Side-chain replacements in a minibinder against a phage minor tail protein

The target, from a minor tail protein of an unclassified Caudoviricetes phage: MAKLVEAKRASYGLTVRQQIHQHLVEKLGAMQDRGKPVWAKVYPCDIDGIDNLNMPCVGIDYGDEERVPLMGGCTDYQVPLIFMFRFAPQIGVDEQSLFQYYLGLLQFTILNDPAMRTLAKSIEEVGNNHSIVGVSGVYPGGALVTKLNYRTRLNNPYEKA

The starting 92-residue minibinder: SEAERERIAREFDRQQRIVDRELARVEADPGIEPLDKGRARKNAAYLHSQAEKYASSAGSLSLREQRFELWVFSWFFRKFPGLVAVAMRLAA

The predicted pose of the binder on its target:
Amino acid sequence: MAKLVEAKRASYGLTVRQQIHQHLVEKLGAMQDRGKPVWAKVYPCDIDGIDNLNMPCVGIDYGDEERVPLMGGCTDYQVPLIFMFRFAPQIGVDEQSLFQYYLGLLQFTILNDPAMRTLAKSIEEVGNNHSIVGVSGVYPGGALVTKLNYRTRLNNPYEKA
Amino acid sequence: SEAERERIAREFDRQQRIVDRELARVEADPGIEPLDKGRARKNAAYLHSQAEKYASSAGSLSLREQRFELWVFSWFFRKFPGLVAVAMRLAA
């Protein structure tokens, strides 16, 4: 049993946002390449400031949510969603190639996820960055920046629409 | 509103001025390793290129899109002073 963060559940269930977050953590944790886990650790938070990161690792951070009202009793929400990752140097592999390796796996996994298309209206890449350096050490890494759109019934965050 | 669009543009400018100041501090410090200076330059260049991309397309963006772009830029910007502080701590 991994030390995954369990979602806090109200009597009404999980919000759509909570379901998306739980799914993303699980999806990242299940990433494999050639039968081996890609990430030593998935952090359900921004990884800046975490001491003793388990490498390689990926974290999830969310920006401020924007509400986009729709006709017919539904509301869309647009939220920035950033996947930040860190990796250690690997003998025989230059840093740019290693960055592109992890970025490509993230892009493929996140942007082609059929379950995400069920949970959300869309998730799309807005950009990526190679040169972000973590606080706990001078480990190379990057970020995949996406825009998450999800929809609920008006004034009901528990009901997907 | 025009006022909110102007506020967003001013905030991009303010953050870029801070990046320039912090990069100058890193460049001027002889104790900071060349690799760390290079990383600071690369991060600053990324931020400037993103601000230039925004400036070139802002007229075609809705206000909501402009707020989203500022949030993303600010997220990366907030990492930059911390990156500089770590580089200086390691140089000491």
């Amino acid at each position: 049993m991994a030390k995954l963060v369990e979602a806090k559940r109200a009597s009404y269930g999980l919000t759509v946002r909570q379901q998306i977050h739980q799914h993303l953590v699980e999806k990242l944790g299940a990433m494999q390449d050639r039968g081996k886990p890609v990430w030593a650790k998935v952090y359900p938070c921004d990884i800046d400031g975490i001491d003793n990161l388990n490498m390689p690792c990926v974290g999830i951070d969310y920006g401020d949510e924007e509400r986009v009202p729709l006709m017919g009793g539904c509301t869309d929400y647009q939220v920035p969603l950033i996947f930040m990752f860190r990796f250690a140097p690997q003998i025989g592999v230059d840093e740019q190639s290693l960055f592109q390796y992890y970025l490509g796996l993230l892009q493929f996994t996140i942007l082609n996820d059929p379950a995400m298309r069920t949970l959300a209206k869309s998730i799309e890449e807005v950009g990526n960055n190679h040169s972000i350096v973590g606080v706990s050490g001078v480990y190379p890494g990057g970020a995949l920046v996406t825009k998450l759109n999800y929809r609920t019934r008006l004034n009901n965050p528990y009901e997907k629409a | 509103s025009e006022a909110e669009r102007e506020r967003i543009a001013r905030e991009f400018d303010r953050q870029q001025r801070i990046v320039d100041r912090e990069l100058a501090r890193v460049e001027a410090d002889p104790g900071i390793e060349p690799l760390d200076k290079g990383r600071a330059r690369k991060n600053a260049a990324y931020l400037h290129s993103q601000a230039e991309k925004y400036a070139s397309s802002a007229g075609s963006l809705s206000l909501r899109e402009q707020r989203f772009e500022l949030w993303v830029f600010s997220w990366f910007f907030r990492k930059f002073p911390g990156l500089v502080a770590v580089a200086m701590r390691l140089a000491a």

The site is a sheet face where target P80, I82, M84 and V145 form a hydrophobic patch, bordered by acidic D46, D48, D61 and E66. The binder lays helix 3 across it, with helix 2 alongside. All structures and outcomes here come from computation, and none reflects a measured affinity. Each trial is compared with the best design so far, the parent sequence.

Trial 1, R64A/W75R, is a large predicted loss. In the parent sequence, W75 lies against target I82 and M84 and hydrogen-bonds to D61, while binder R64 rests on target V68. The variant cannot be placed reliably. Arginine might pair with an aspartate, but probably covers the hydrophobic patch poorly compared with an indole.

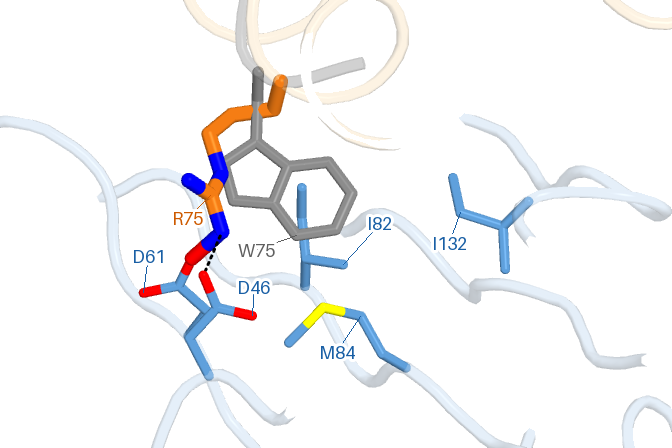
W75R is shown with target D46, D61, I82, M84 and I132, the old side chain gray, the new one orange and target residues blue. Dashes in these pictures mark polar contacts in a single prediction; the text counts only contacts that most of the models share.

Trial 2, W75E/A92Q, ranks far lower, and its binding mode is uncertain. Binder A92 is terminal and has no regular partner, so suspicion falls on position 75, where glutamate would bring a negative charge next to target D61 and nonpolar I82.

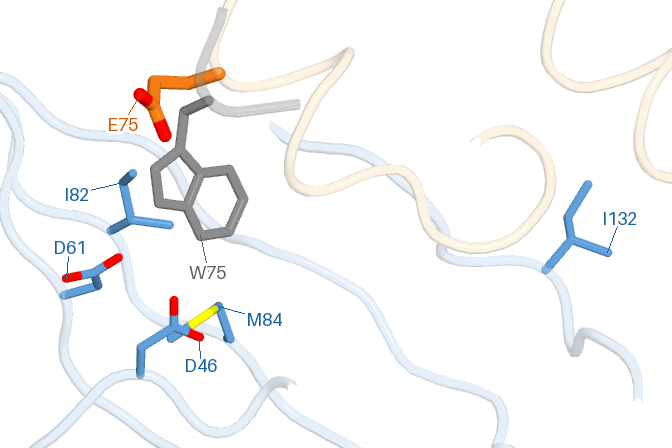
W75E is shown with target D46, D61, I82 and M84.

With F68Y/W75Q/K79E in trial 3, predicted affinity is far lower. No dependable complex emerges, and each replacement could contribute. The indole is gone, a hydroxyl appears where binder F68 meets target P80, V126 and K147, and the lysine that formed salt bridges with target D46 and D48 becomes an acid.

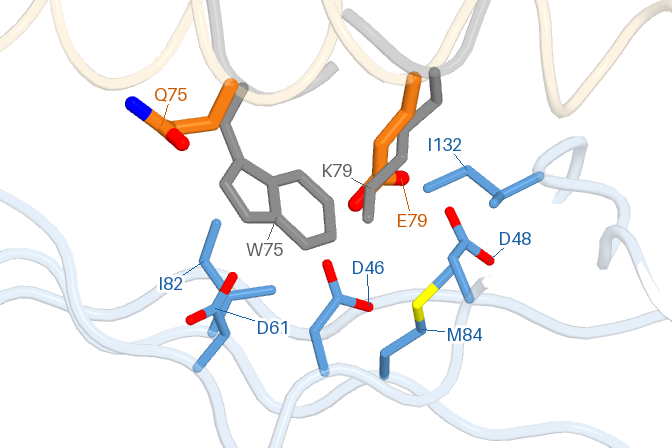
W75Q/K79E is laid onto the earlier design's pose, near target D46, D48, D61 and I82.

Trial 4, Y46Q/F76L, ranks lower. Both original rings touch target N129, and binder F76 also reaches target I132, A143 and V145. The smaller side chains may fill this surface less well, though the variant's placement is too uncertain to tell.

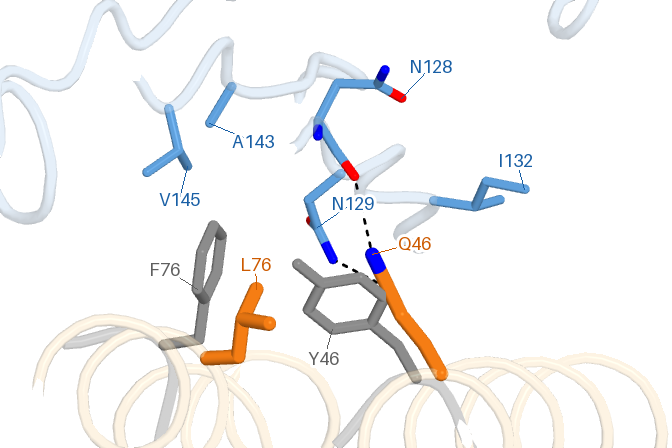
F76L and Y46Q appear beside target N129, I132, A143 and V145.

Trial 5, W71Y/F76I/V86Y, gives a large predicted loss, with no clear docking. Binder W71 normally spans target Y62, G63, P80 and I82, whereas binder V86 has no consistent contact. A smaller ring at 71 and a beta-branched residue at 76 plausibly both spoil the central packing.

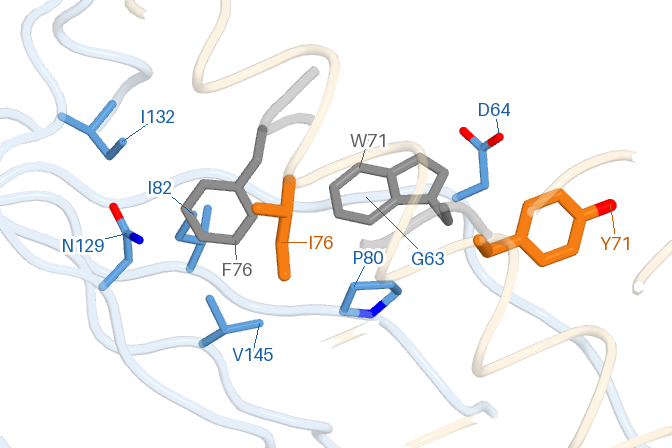
W71Y and F76I appear with target G63, P80, I82, I132 and V145.

Predicted affinity is lower for V72A/L83F/V86T in trial 6. Binder position 83 trades target V133 for G134 and V135, binder T86 also meets V135, and binder R64 picks up target E66. Alanine at 72, however, no longer reaches target V145. The new peripheral contacts may be worth less than that central one.

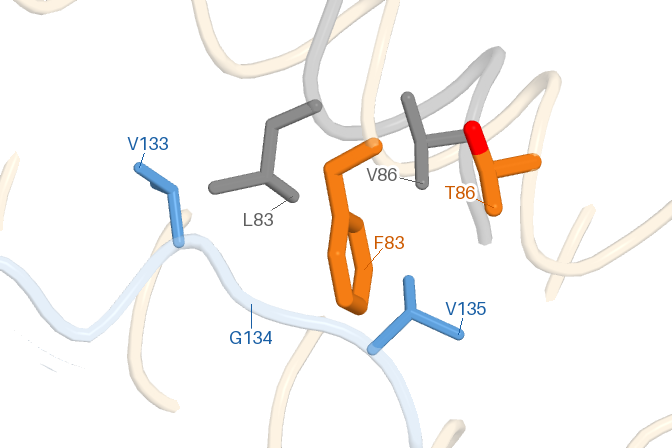
L83F and V86T are drawn with target V133, G134 and V135.

Trial 7, R64E/W71F/V72T, ranks far lower. Without a trustworthy complex, the explanation rests on chemistry: the binder acquires an acid near target E66, a smaller ring over target P80 and I82, and a hydroxyl facing target V145. Any of these could be costly.

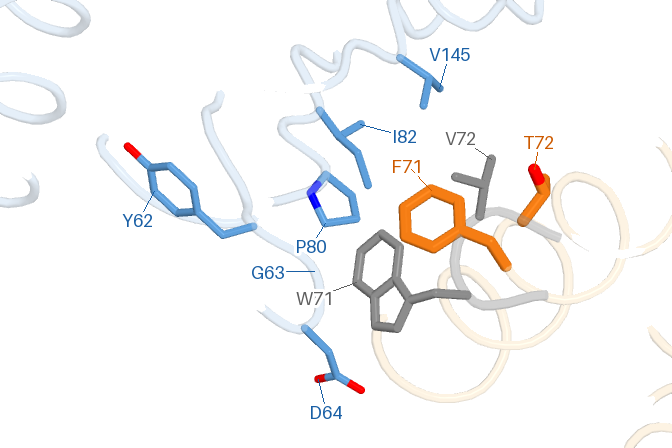
W71F and V72T are drawn with target Y62, P80, I82 and V145.

In trial 8, V86A/R89F leaves predicted affinity about the same. Neither position engages the target consistently before or after, and a new contact between binder W75 and target A143 makes no evident difference. The starting design remains the parent sequence.

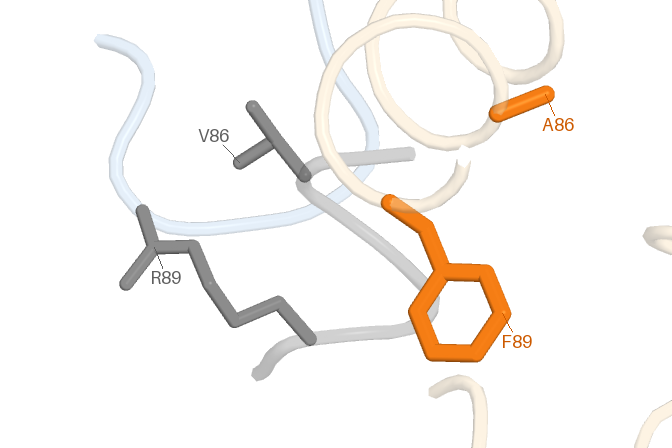
R89F and V86A are shown with the old binder laid onto the new pose and no target residue close enough to draw.

Trial 9, D36H/R39Y, is a predicted gain, and both replacements are carried forward. On helix 2, D36 had no stable partner and R39 only grazed target V138. Now both new rings lie against V138, and binder Y39 also contacts target I132 and hydrogen-bonds to E95. Tyrosine seems suited to this spot, offering a ring to the aliphatic residues and a hydroxyl to the acid, although its effect is not isolated. Binder R64 and V86 also gain contacts with target E66 and G137, respectively.

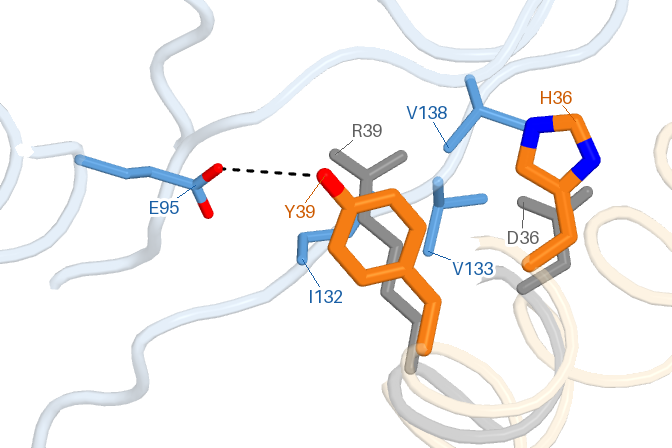
R39Y and D36H are shown with target E95, I132, V133 and V138.

Trial 10, Y39E/K79R/L83I, ranks lower than the new parent sequence. Glutamate gives up the tyrosine's contacts, and a hydrogen bond from binder K42 to target H130 disappears. Arginine at 79 preserves the salt bridges to target D46 and D48, while position 83 shifts from target V138 to V133. Losing the tyrosine is the likeliest cause.

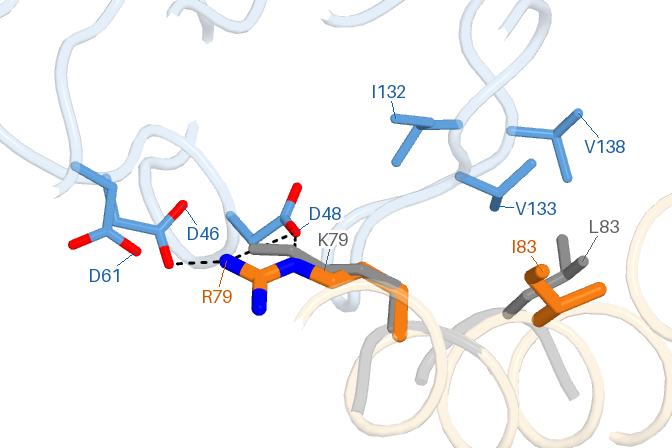
K79R and L83I appear with target D46, D48, V133 and V138.

For N43W/W71F/V72F in trial 11, the predicted loss is large, and the binder finds no convincing position. Binder N43 only skimmed target S131 and I132, and binder V72 already touched target V145, so bulky rings may not fit. Shrinking W71 again accompanies a steep drop, though always alongside other replacements.

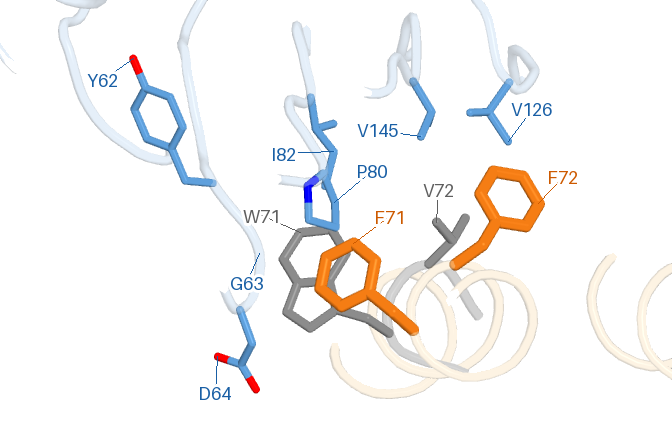
W71F and V72F appear with target Y62, P80, I82, V126 and V145.

Trial 12, L35K/E52A/G82Q, ranks higher and becomes the parent sequence. Where binder G82 merely brushed target G134, glutamine lies against target V135, and it may also stabilize the helix. Lysine at 35 makes a glancing contact with target E95 that leucine lacked, and position 52 stays out of the interface. The more positive net charge might suit this acidic site, but the contributions cannot be separated.

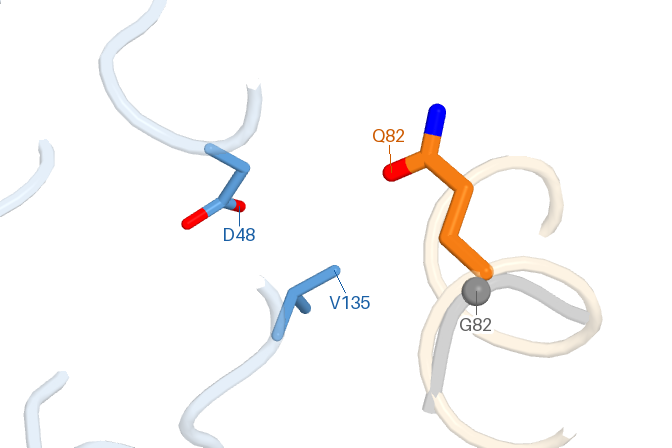
G82Q is shown with target D48 and V135.

Trial 13, K35V/N43T/R64N, is a predicted loss. Valine drops the light contact with target E95, and threonine remains marginal near target S131 and I132. Binder R64 lay against target E66 and V68, whereas asparagine scarcely reaches E66. Reduced packing and the removal of positive charges near acids are both plausible causes.

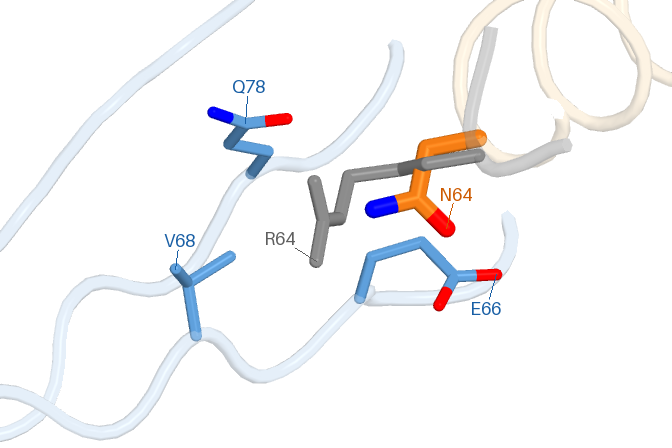
R64N is drawn with target E66, V68 and Q78.

With R64K/R67K/Q82T in trial 14, predicted affinity is lower. The lysines keep the charge, yet position 67 loses its salt bridge to target E66 and position 64 only grazes E66 and V68. Threonine at 82 leaves target V135 for a faint touch on V133. Reach and geometry appear to matter beyond charge alone.

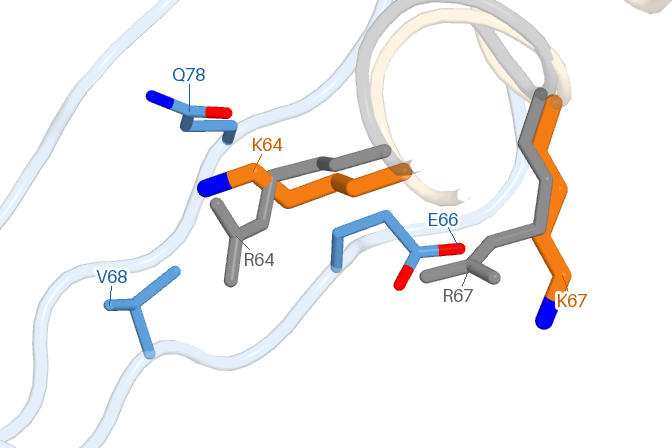
R64K and R67K are drawn with target E66, V68 and Q78.

Trial 15, K42R/R64A/E69W, ranks higher, and all three replacements are kept. Binder K42 and E69 have no persistent contacts in the parent sequence, but arginine lies along target H130 and I132, and tryptophan covers target V126. Alanine at 64 loses target V68 but still touches E66. The added packing probably outweighs any cost there, which also points to W75R as the main problem in trial 1.

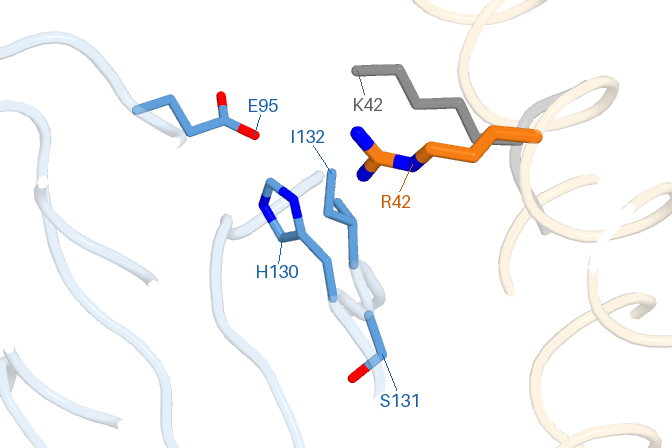
K42R is shown with target E95, H130, S131 and I132.

The best design overall comes from trial 15: SEAERERIAREFDRQQRIVDRELARVEADPGIEPKHKGYARRNAAYLHSQAAKYASSAGSLSLAEQRFWLWVFSWFFRKFPQLVAVAMRLAA

It carries L35K/D36H/R39Y/K42R/E52A/R64A/E69W/G82Q, ranks far higher than the start, and has a confidently predicted interface. In this model, binder R89 hydrogen-bonds to the backbone of target V135, while binder Q82 is no longer among the main contacts.

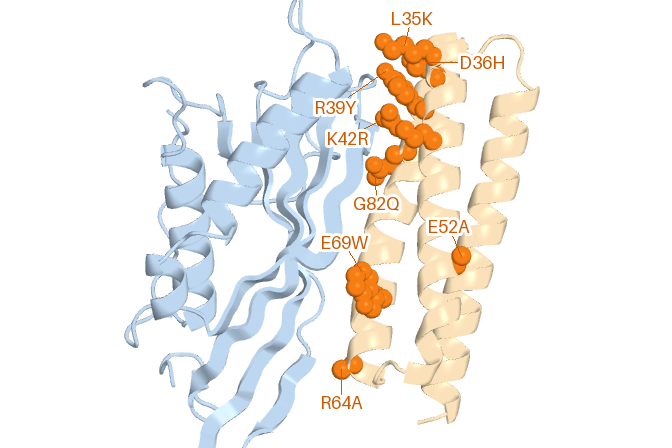
The whole final complex is shown with the target pale blue, the binder pale orange and side chains that differ from the start as orange spheres.

The predictions favor a hydrophobic, largely aromatic face on binder helix 3: F68, W71, W75 and F76 over the target sheet, with a compact V72 against target V145. At the rim, they favor arginine at 67 for target E66 and a basic residue at 79 for target D46 and D48. Gains come with extending that face, through H36 and Y39 near target V138 and E95, R42 along target H130 and I132, W69 on target V126, and possibly K35 and Q82. Position 64 can be small.

The replacements to avoid, by these predictions, are polar or charged residues at 75, smaller side chains at 71 and 76, a change of size or polarity at 72, and acids facing the target's own acids. Because every trial combines replacements, each single-position preference remains an inference.